# Design review: a nanobody against an EthD domain-containing protein

The starting design is a 117-residue nanobody (VHH), modelled against the helices, strands and a loop of an EthD domain-containing protein from Hypericibacter.

Target sequence: MLKLVVVCHRREGWSRERFRRYFREVHGPLATAIPHVTRYVQNFVEPDEIEGDPPWDAVIEFWFADRAAYDAAWASPEGRRAAGDNPNCMDMARTSWGLVDEVVVRG

Starting design: QVQLVESGGGLVQPGGSLRLSCAASRSISVSDGMGWYRQAPGKERESVASHHRLLPDKYADSVKGRFTISRDNAKNTVYLQMNSLKPEDTAVYYCTTVNKFNEPLSWGQGTQVTVSS

Predicted starting complex, target first:
């Protein structure tokens, strides 16, 4: 099993509210169309008026069965469409991503 | 260290087409991108095209609509389809691995493309 984590920064000039709405309603459907993704989760920042918000806007999680599934997902037409939409809603210079080893310490 | 080997260069008339191939010695990780640079006589190397898993393909303005980058993960190979070639496309073409900022990490040895009548 492989897990991809994306730490998202919203497009320059967008409010966090605009970003959340676009990501859930426009980008989300593109991402859910990607084949070979077994789970997809969007985690949006909850505003913190006391401590302030983190410097990022969302953490996105994708799960894949294996490396072949991961490669096939991003090579697919649906994967290319979702990737093509990333710069429309995210600051790609600040956004980072990586495959992680998910270790469940407490279920 | 990844080894990159380009092939498919040659001599072609203006308006012609070529397909360059770049074979990588091992699988590219999720953070790796692949790209093509070129260096014309008397000029600095320039980015021509790049492909990353989570980004749209990028092209130099001078080649948009004429060149297409593609990737075959099963073969660890990246391609550059070059159509409607012009004499100004004459250069040594290099395959590269690039980071998400299109900064090259590794280079192939290059393949010569010559476009002349």
């Amino acid at each position: 099993m492989l897990k991809l984590v994306v730490v998202c920064h919203r497009r320059e000039g967008w409010s966090r509210e605009r970003f959340r709405r676009y990501f859930r309603e426009v980008h989300g459907p593109l991402a859910t169309a990607i084949p070979h993704v077994t789970r997809y989760v969007q985690n949006f920042v909850e505003p913190d008026e006391i401590e302030g918000d983190p410097p990022w806007d969302a953490v996105i999680e994708f799960w894949f069965a294996d490396r072949a599934a991961y490669d096939a997902a991003w090579a697919s037409p649906e994967g290319r469409r979702a990737a093509g939409d990333n710069p429309n809603c995210m600051d790609m210079a600040r956004t980072s991503w990586g495959l992680v080893d998910e270790v469940v310490v407490r279920g | 260290q990844v080894q990159l080997v380009e092939s498919g260069g040659g001599l072609v008339q203006p308006g012609g087409s070529l397909r360059l191939s770049c074979a990588a010695s091992r699988s590219i990780s999720v953070s790796d991108g692949m790209g093509w640079y070129r260096q014309a006589p008397g000029k600095e190397r320039e980015s021509v095209a790049s492909h990353h898993r989570l980004l749209p393909d990028k092209y130099a303005d001078s080649v948009k609509g004429r060149f297409t980058i593609s990737r075959d993960n099963a073969k660890n190979t990246v391609y550059l389809q070059m159509n409607s070639l012009k004499p100004e496309d004459t250069a040594v073409y290099y395959c590269t691995t690039v980071n998400k900022f299109n900064e090259p990490l590794s280079w192939g040895q290059g393949t010569q493309v010559t476009v002349s009548s």

CDR2 supplies most of the contacts. Binder residues His52 to Asp57 lie along a surface that includes the target's Tyr70, Trp74, Arg80 and Trp97. In CDR3, Lys100 and Phe101 reach the target's Ala93, Thr95 and Trp97, while framework Asn73 rests against target Asp71. Numbering is sequential along each chain and follows no antibody scheme.

Every structure here is computed, and every verdict on binding is a prediction rather than a measurement. Each round mutates the working design, meaning the best one so far.

## 1. L55F and D57N

Binder Leu55 lies against target Met92 and makes a backbone hydrogen bond to target Arg80, which also forms a salt bridge with binder Asp57. The model says L55F with D57N weakens the interface, and it cannot place the variant reliably. Losing the charge or adding a rigid ring could be responsible. Neither mutation is kept.

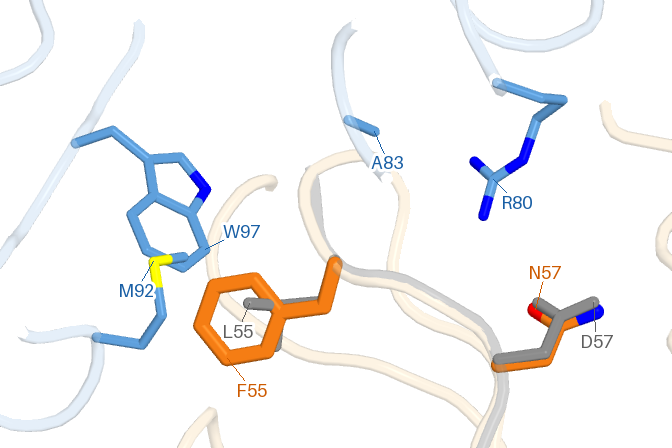
L55F and D57N near target Arg80, Met92 and Trp97, with old side chains gray, new ones orange and target residues blue. These views use one predicted model apiece and draw its polar contacts as dashes; the text goes by what most predictions agree on, which may be fewer bonds.

## 2. D57G and K100M

Binder Asp57 pairs with target Arg80, while Lys100 leans on target Trp97 and hydrogen-bonds to the backbone of Thr95. Given D57G and K100M, the model expects diminished binding. No dependable pose emerges, but glycine cannot form the salt bridge and methionine lacks lysine's amine, so either loss may matter.

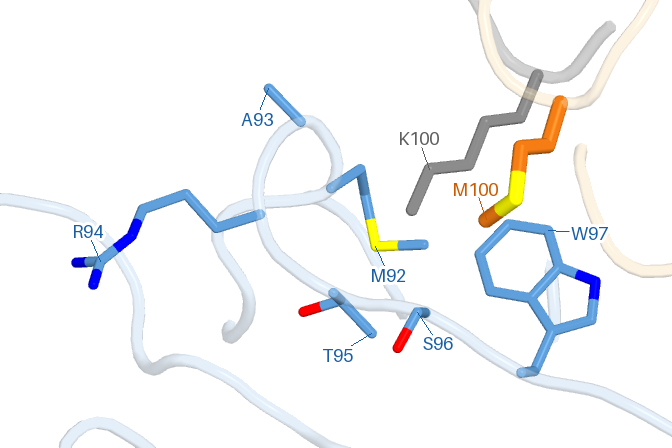
K100M laid onto the earlier design's pose, beside target Met92 through Trp97.

## 3. L54R and L55F

Binder Leu54 sits against target Trp74 and Trp97, with a backbone hydrogen bond to Asn86, and Leu55 contacts target Met92 and Arg80. With L54R and L55F, predicted association is less favorable than for the working design. The placement is uncertain. A charge among nonpolar residues may be costly, though the phenylalanine could also be at fault.

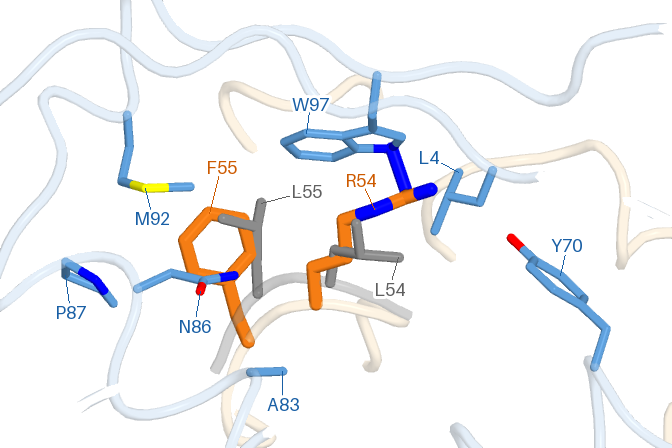
L54R and L55F among target Leu4, Tyr70, Asn86, Met92 and Trp97.

## 4. I28L and P56I

Ile28 in CDR1 has no consistent target contact, whereas Pro56 in CDR2 rests on target Gly84 and Pro87. In the prediction, I28L with P56I seems to hurt binding. The new contacts cannot be read with confidence. Suspicion falls on the proline replacement because it lies in the interface, but this pair does not isolate it.

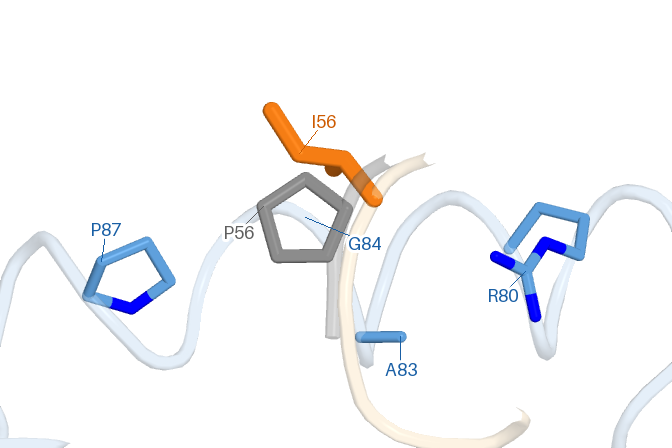
P56I beside target Arg80, Ala83, Gly84 and Pro87.

## 5. S29H and H52L

Binder Ser29 only grazes target Arg67, and His52 makes a backbone hydrogen bond to target Arg80. The model says S29H with H52L leaves the interface about as strong as before. His29 finds no lasting partner and Leu52 keeps the backbone bond, which suggests that neither side chain contributes much. The starting sequence remains the working design.

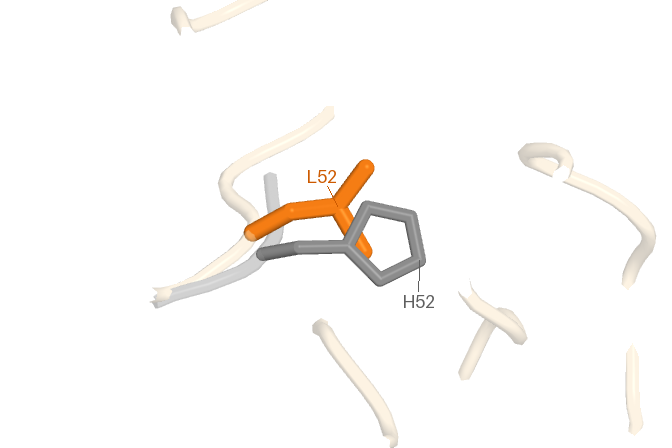
H52L, with no target residue close enough to be drawn.

## 6. L54K and F101Y

Binder Leu54 contacts target Trp74 and Trp97, and Phe101 in CDR3 touches target Ala93. Given L54K and F101Y, binding is expected to weaken, and the model offers no trustworthy pose. As in round 3, a positive charge probably suits the surroundings of Leu54 poorly, although the tyrosine's added hydroxyl cannot be cleared of blame.

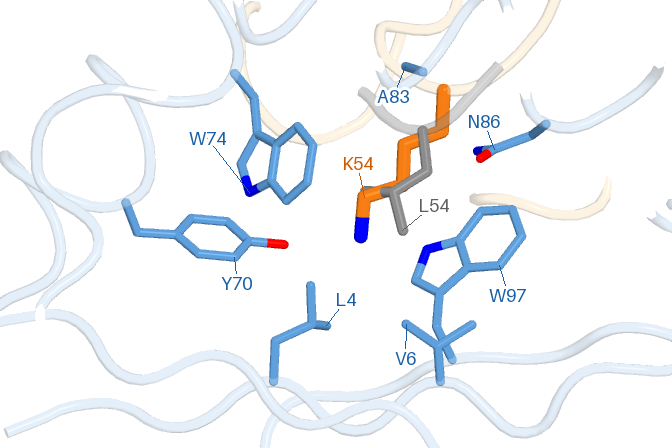
L54K among target Leu4, Val6, Trp74 and Trp97.

## 7. H51E and K100L

Binder His51 brushes target Arg80, while Lys100 engages target Thr95 and Trp97. For the binder carrying H51E and K100L, modelled association is disfavored relative to the working design. Without a reliable pose, there is no evidence that glutamate pairs with Arg80. Leucine, like methionine earlier, has no side-chain donor for the target backbone, which may contribute.

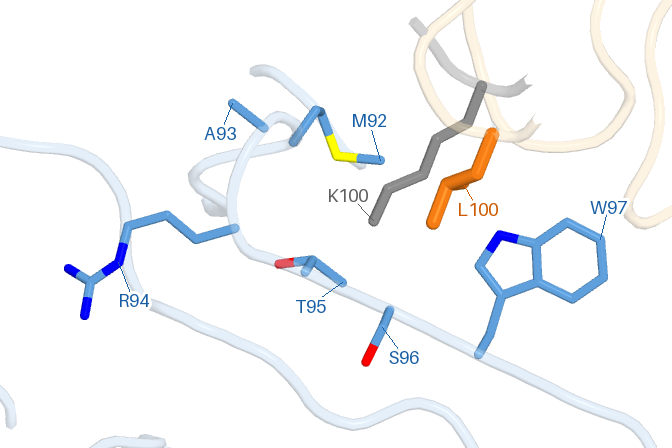
K100L beside target Met92, Ala93, Thr95 and Trp97.

## 8. L55T

Binder Leu55, the neighbor of target Met92 and Arg80, now changes alone. L55T appears to harm predicted binding and leaves the pose unresolved. Threonine is shorter, more polar and branched next to the backbone, so it probably cannot reproduce leucine's nonpolar contact with Met92.

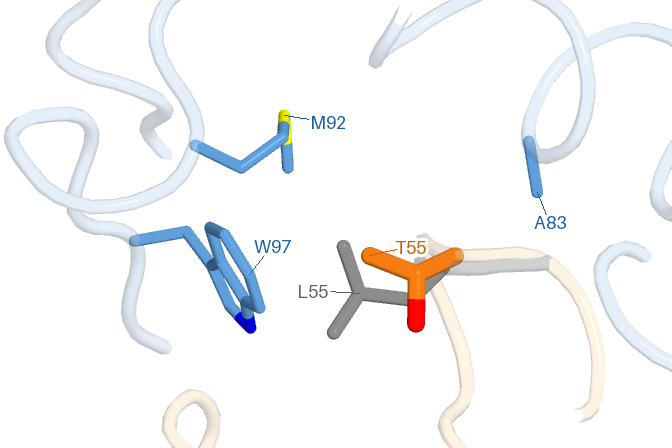
L55T near target Ala83, Met92 and Trp97.

## 9. L55D

L55D puts an acid in place of the same binder leucine that meets target Met92. The model says this weakens the interface, and it settles on no clear arrangement. A carboxylate is costly to remove from water, and a methionine neighbor offers little in return. Together with round 8, this suggests a need for a nonpolar side chain here.

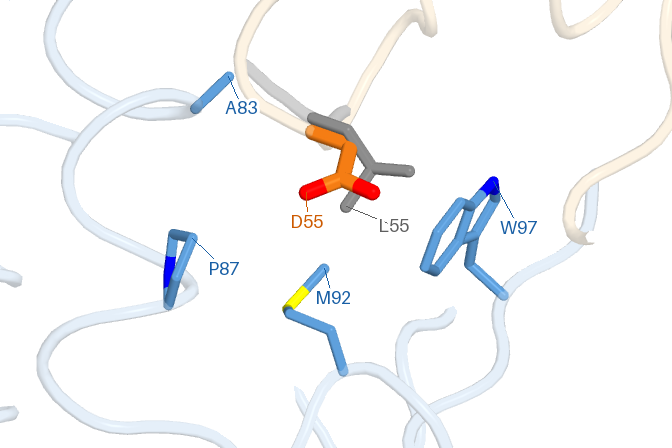
L55D near target Ala83, Pro87, Met92 and Trp97.

## 10. H51D and L54I

Binder His51 lies just within reach of target Arg80, and Leu54 nestles against target Trp74 and Trp97. Given H51D and L54I, the model expects poorer binding, with no firm placement. Isoleucine keeps leucine's size and nonpolar character but branches earlier, so shape may matter at position 54. The new acid at position 51 is an equally possible cause.

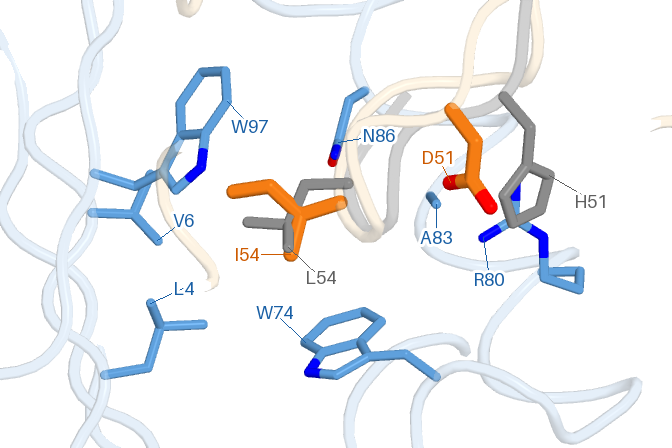
L54I and H51D with target Leu4, Trp74, Arg80 and Trp97.

## 11. P56I

P56I returns alone, replacing the binder proline that sits on target Gly84 and Pro87. Predicted association falls below that of the working design, so this mutation needs no help from I28L to do harm. The pose is again uncertain. Proline's ring may both fit the target helix and hold CDR2 in shape.

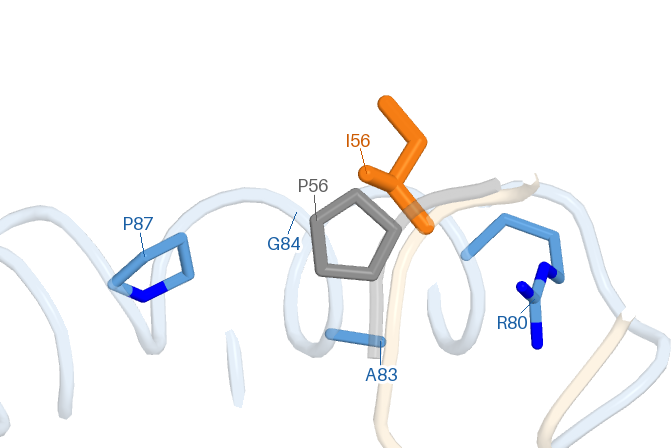
P56I with target Arg80, Ala83, Gly84 and Pro87.

## 12. K100P

Binder Lys100 lies along target Trp97 and donates a hydrogen bond to the Thr95 backbone. K100P seems to hurt binding in the model, which yields no convincing complex. Proline removes both the long chain and its amine while restricting the CDR3 backbone, and any of these could explain the loss. The working design is still the starting sequence.

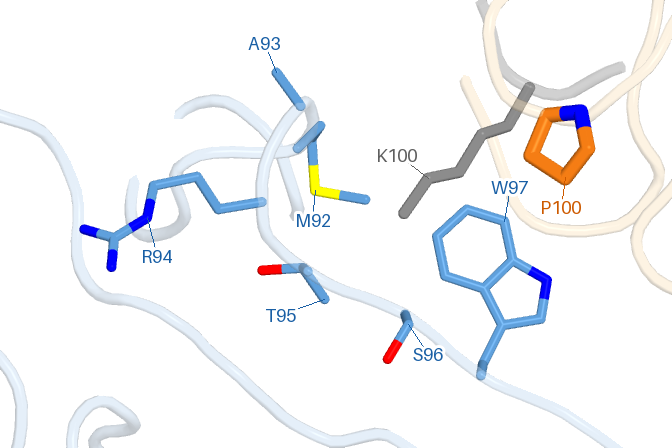
K100P laid onto the earlier design's pose, near target Ala93, Thr95 and Trp97.

## 13. S29R and L55M

Binder Ser29 skims target Arg67, and Leu55 contacts target Met92 and Arg80. The model says S29R with L55M strengthens the interface, and both mutations enter the working design.

Met55 keeps the leucine's contacts and also reaches target Trp97, whereas Arg29 has no stable partner. Elsewhere, binder Ser31 meets target Trp97, Leu54 meets target Leu4, and Lys100 gains a hydrogen bond to the backbone of target Ala93. Methionine's longer, flexible, nonpolar chain is the likelier cause, though it is not tested alone.

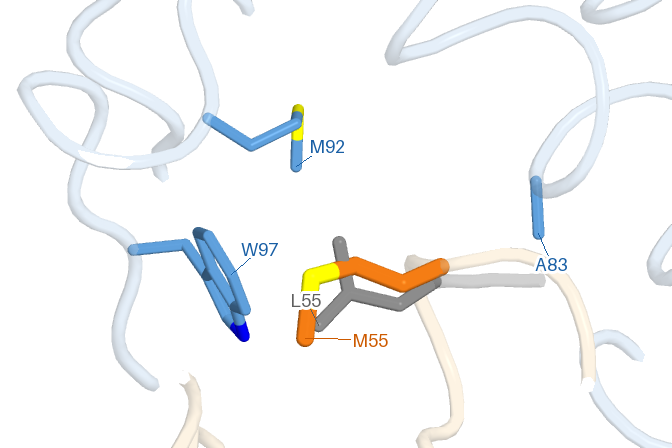
L55M beside target Ala83, Met92 and Trp97.

## 14. R53D

Binder Arg53 lies against target Tyr70 and Trp74, forms a salt bridge with Asp71 and makes a backbone hydrogen bond to Arg80. It also sits close to the positive charge of target Arg67. Given R53D, the model expects greatly improved binding, and the mutation is carried forward.

Asp53 retains the aromatic contacts and the backbone bond, and adds a hydrogen bond to target Tyr70. Binder Val30 now presses on target Tyr70 and Gly98, and framework Arg71 on target Asp71. Relief of the repulsion from Arg67, together with a closer fit around a shorter side chain, probably outweighs the salt bridge given up.

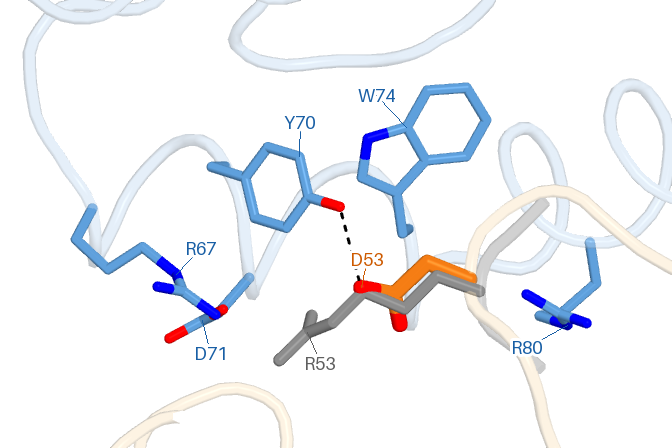
R53D among target Arg67, Tyr70, Asp71, Trp74 and Arg80.

## 15. D53Y and D57Y

Binder Asp53 hydrogen-bonds to target Tyr70 and touches Trp74, while Asp57 pairs with target Arg80. With D53Y and D57Y, predicted association is strongly disfavored relative to the working design.

Tyr53 keeps the aromatic contacts but hydrogen-bonds to target Asp71 in place of Tyr70. Tyr57 touches and hydrogen-bonds to Arg80, without the charge pairing. Binder Arg71 loses its salt bridge with target Asp71 and sits near the like-charged Arg67, and binder His51 loses its contact with Arg80. The lost electrostatic pairing plausibly explains the drop, though the blame cannot be divided between the mutations.

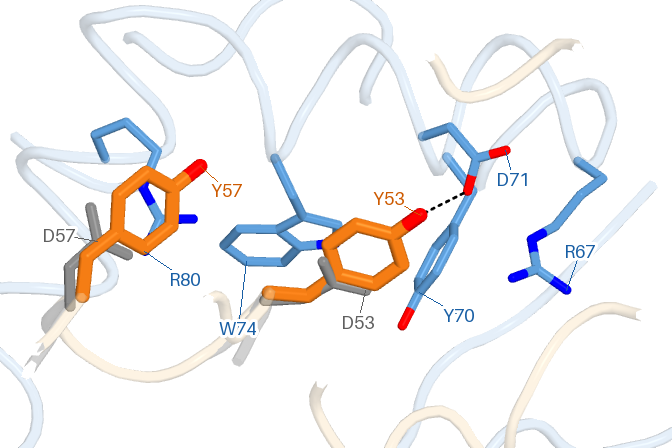
D53Y and D57Y with target Arg67, Tyr70, Asp71, Trp74 and Arg80.

## 16. P56A

Binder Pro56 still rests on target Gly84 and Pro87. P56A seems to reduce computed binding and is dropped. Alanine makes only glancing contact with target Arg80, Ala83 and Gly84, and binder Arg71 ends up near target Arg67. With both a larger and a smaller replacement disfavored, the ring's shape or rigidity probably matters more than bulk.

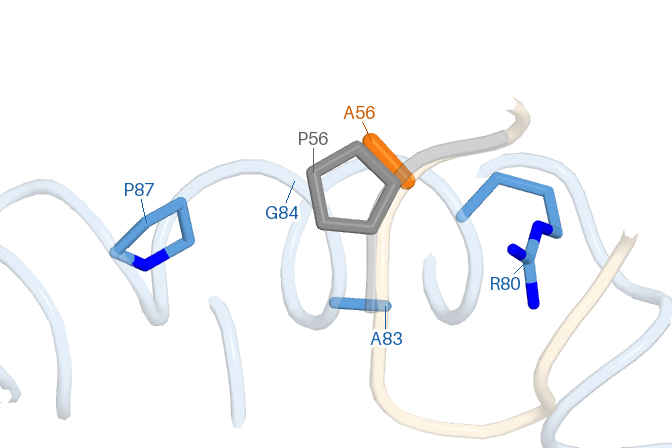
P56A near target Arg80, Ala83, Gly84 and Pro87.

## 17. I28F and M55I

Binder Ile28 now grazes target Arg67, and Met55 spans target Met92 and Trp97. The model says I28F with M55I weakens the interface severely.

Phe28 makes a backbone hydrogen bond to Arg67, and Ile55 keeps Trp97 and the Arg80 bond but loses Met92. Binder Val30 loses its backbone bond to Trp97, Ser31 its contact with the same residue, and His51 its contact with Arg80. New contacts from binder Pro56 and Asn73 do not compensate. Isoleucine's early branch may fit poorly, as proposed for threonine, but Phe28 could also be disturbing CDR1.

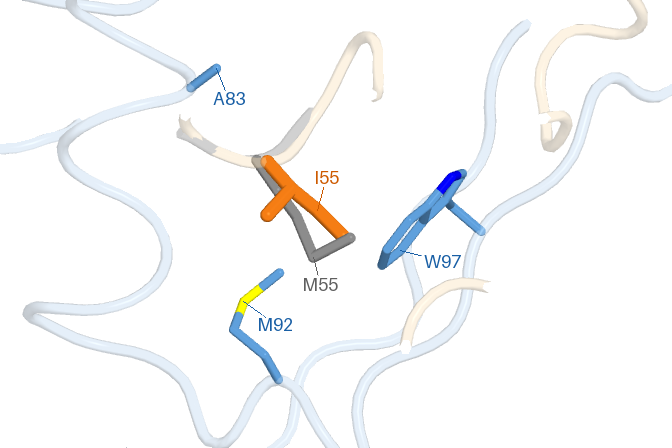
M55I beside target Ala83, Met92 and Trp97.

## 18. S27V and L54G

Binder Ser27 has only a faint contact with target Arg67, whereas Leu54 fits against target Leu4, Trp74 and Trp97. Given S27V and L54G, the model expects much weaker binding and finds no reliable pose. Glycine probably leaves the nonpolar site empty and loosens CDR2, although a contribution from the valine cannot be excluded.

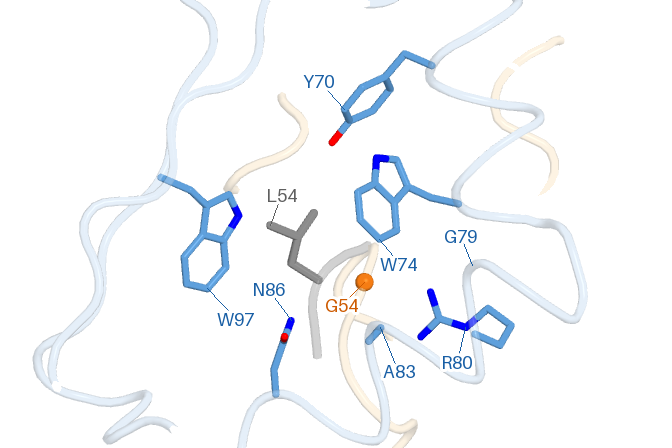
L54G laid onto the earlier design's pose, near target Tyr70, Trp74, Asn86 and Trp97.

## The resulting design and what the target favors

The best design comes from round 14 and carries S29R, R53D and L55M. Its predicted binding is far better than that of the start, although the modelled interface is only moderately confident.

Final design: QVQLVESGGGLVQPGGSLRLSCAASRSIRVSDGMGWYRQAPGKERESVASHHDLMPDKYADSVKGRFTISRDNAKNTVYLQMNSLKPEDTAVYYCTTVNKFNEPLSWGQGTQVTVSS

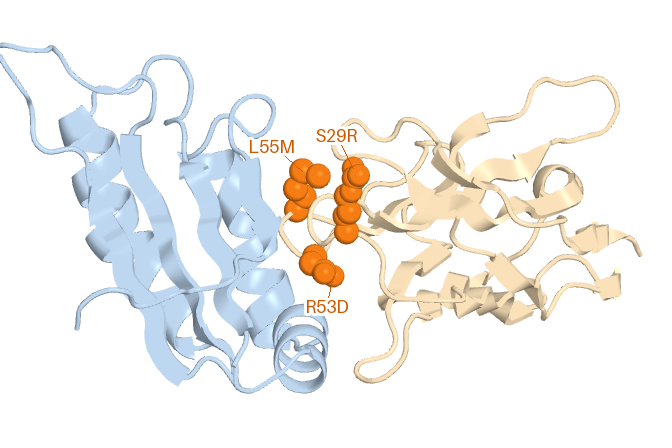
The whole final complex, with the target pale blue, the binder pale orange and the side chains changed by S29R, R53D and L55M as orange spheres.

The predictions favor a CDR2 with a nonpolar center and an acid on either side. In the center, binder Leu54 meets target Leu4, Trp74 and Trp97, flexible Met55 reaches target Met92 and Trp97, and Pro56 fits against target Gly84 and Pro87. On the flanks, Asp53 hydrogen-bonds to target Tyr70 and Asp57 pairs with target Arg80. Support comes from binder Val30 and Ser31 along the target strand around Trp97, from framework Arg71 opposite target Asp71, and from Lys100, whose amine suits the target backbone at Met92, Ala93 and Thr95.

Single mutations argue against arginine at binder position 53, short polar or acidic residues at 55, alanine or isoleucine at 56, and proline at 100. Paired mutations suggest, less firmly, avoiding charge, early branching or glycine at 54, rings or early branching at 55, and neutral residues at 57 and 100. Positions 29 and 52 appear more tolerant in the model.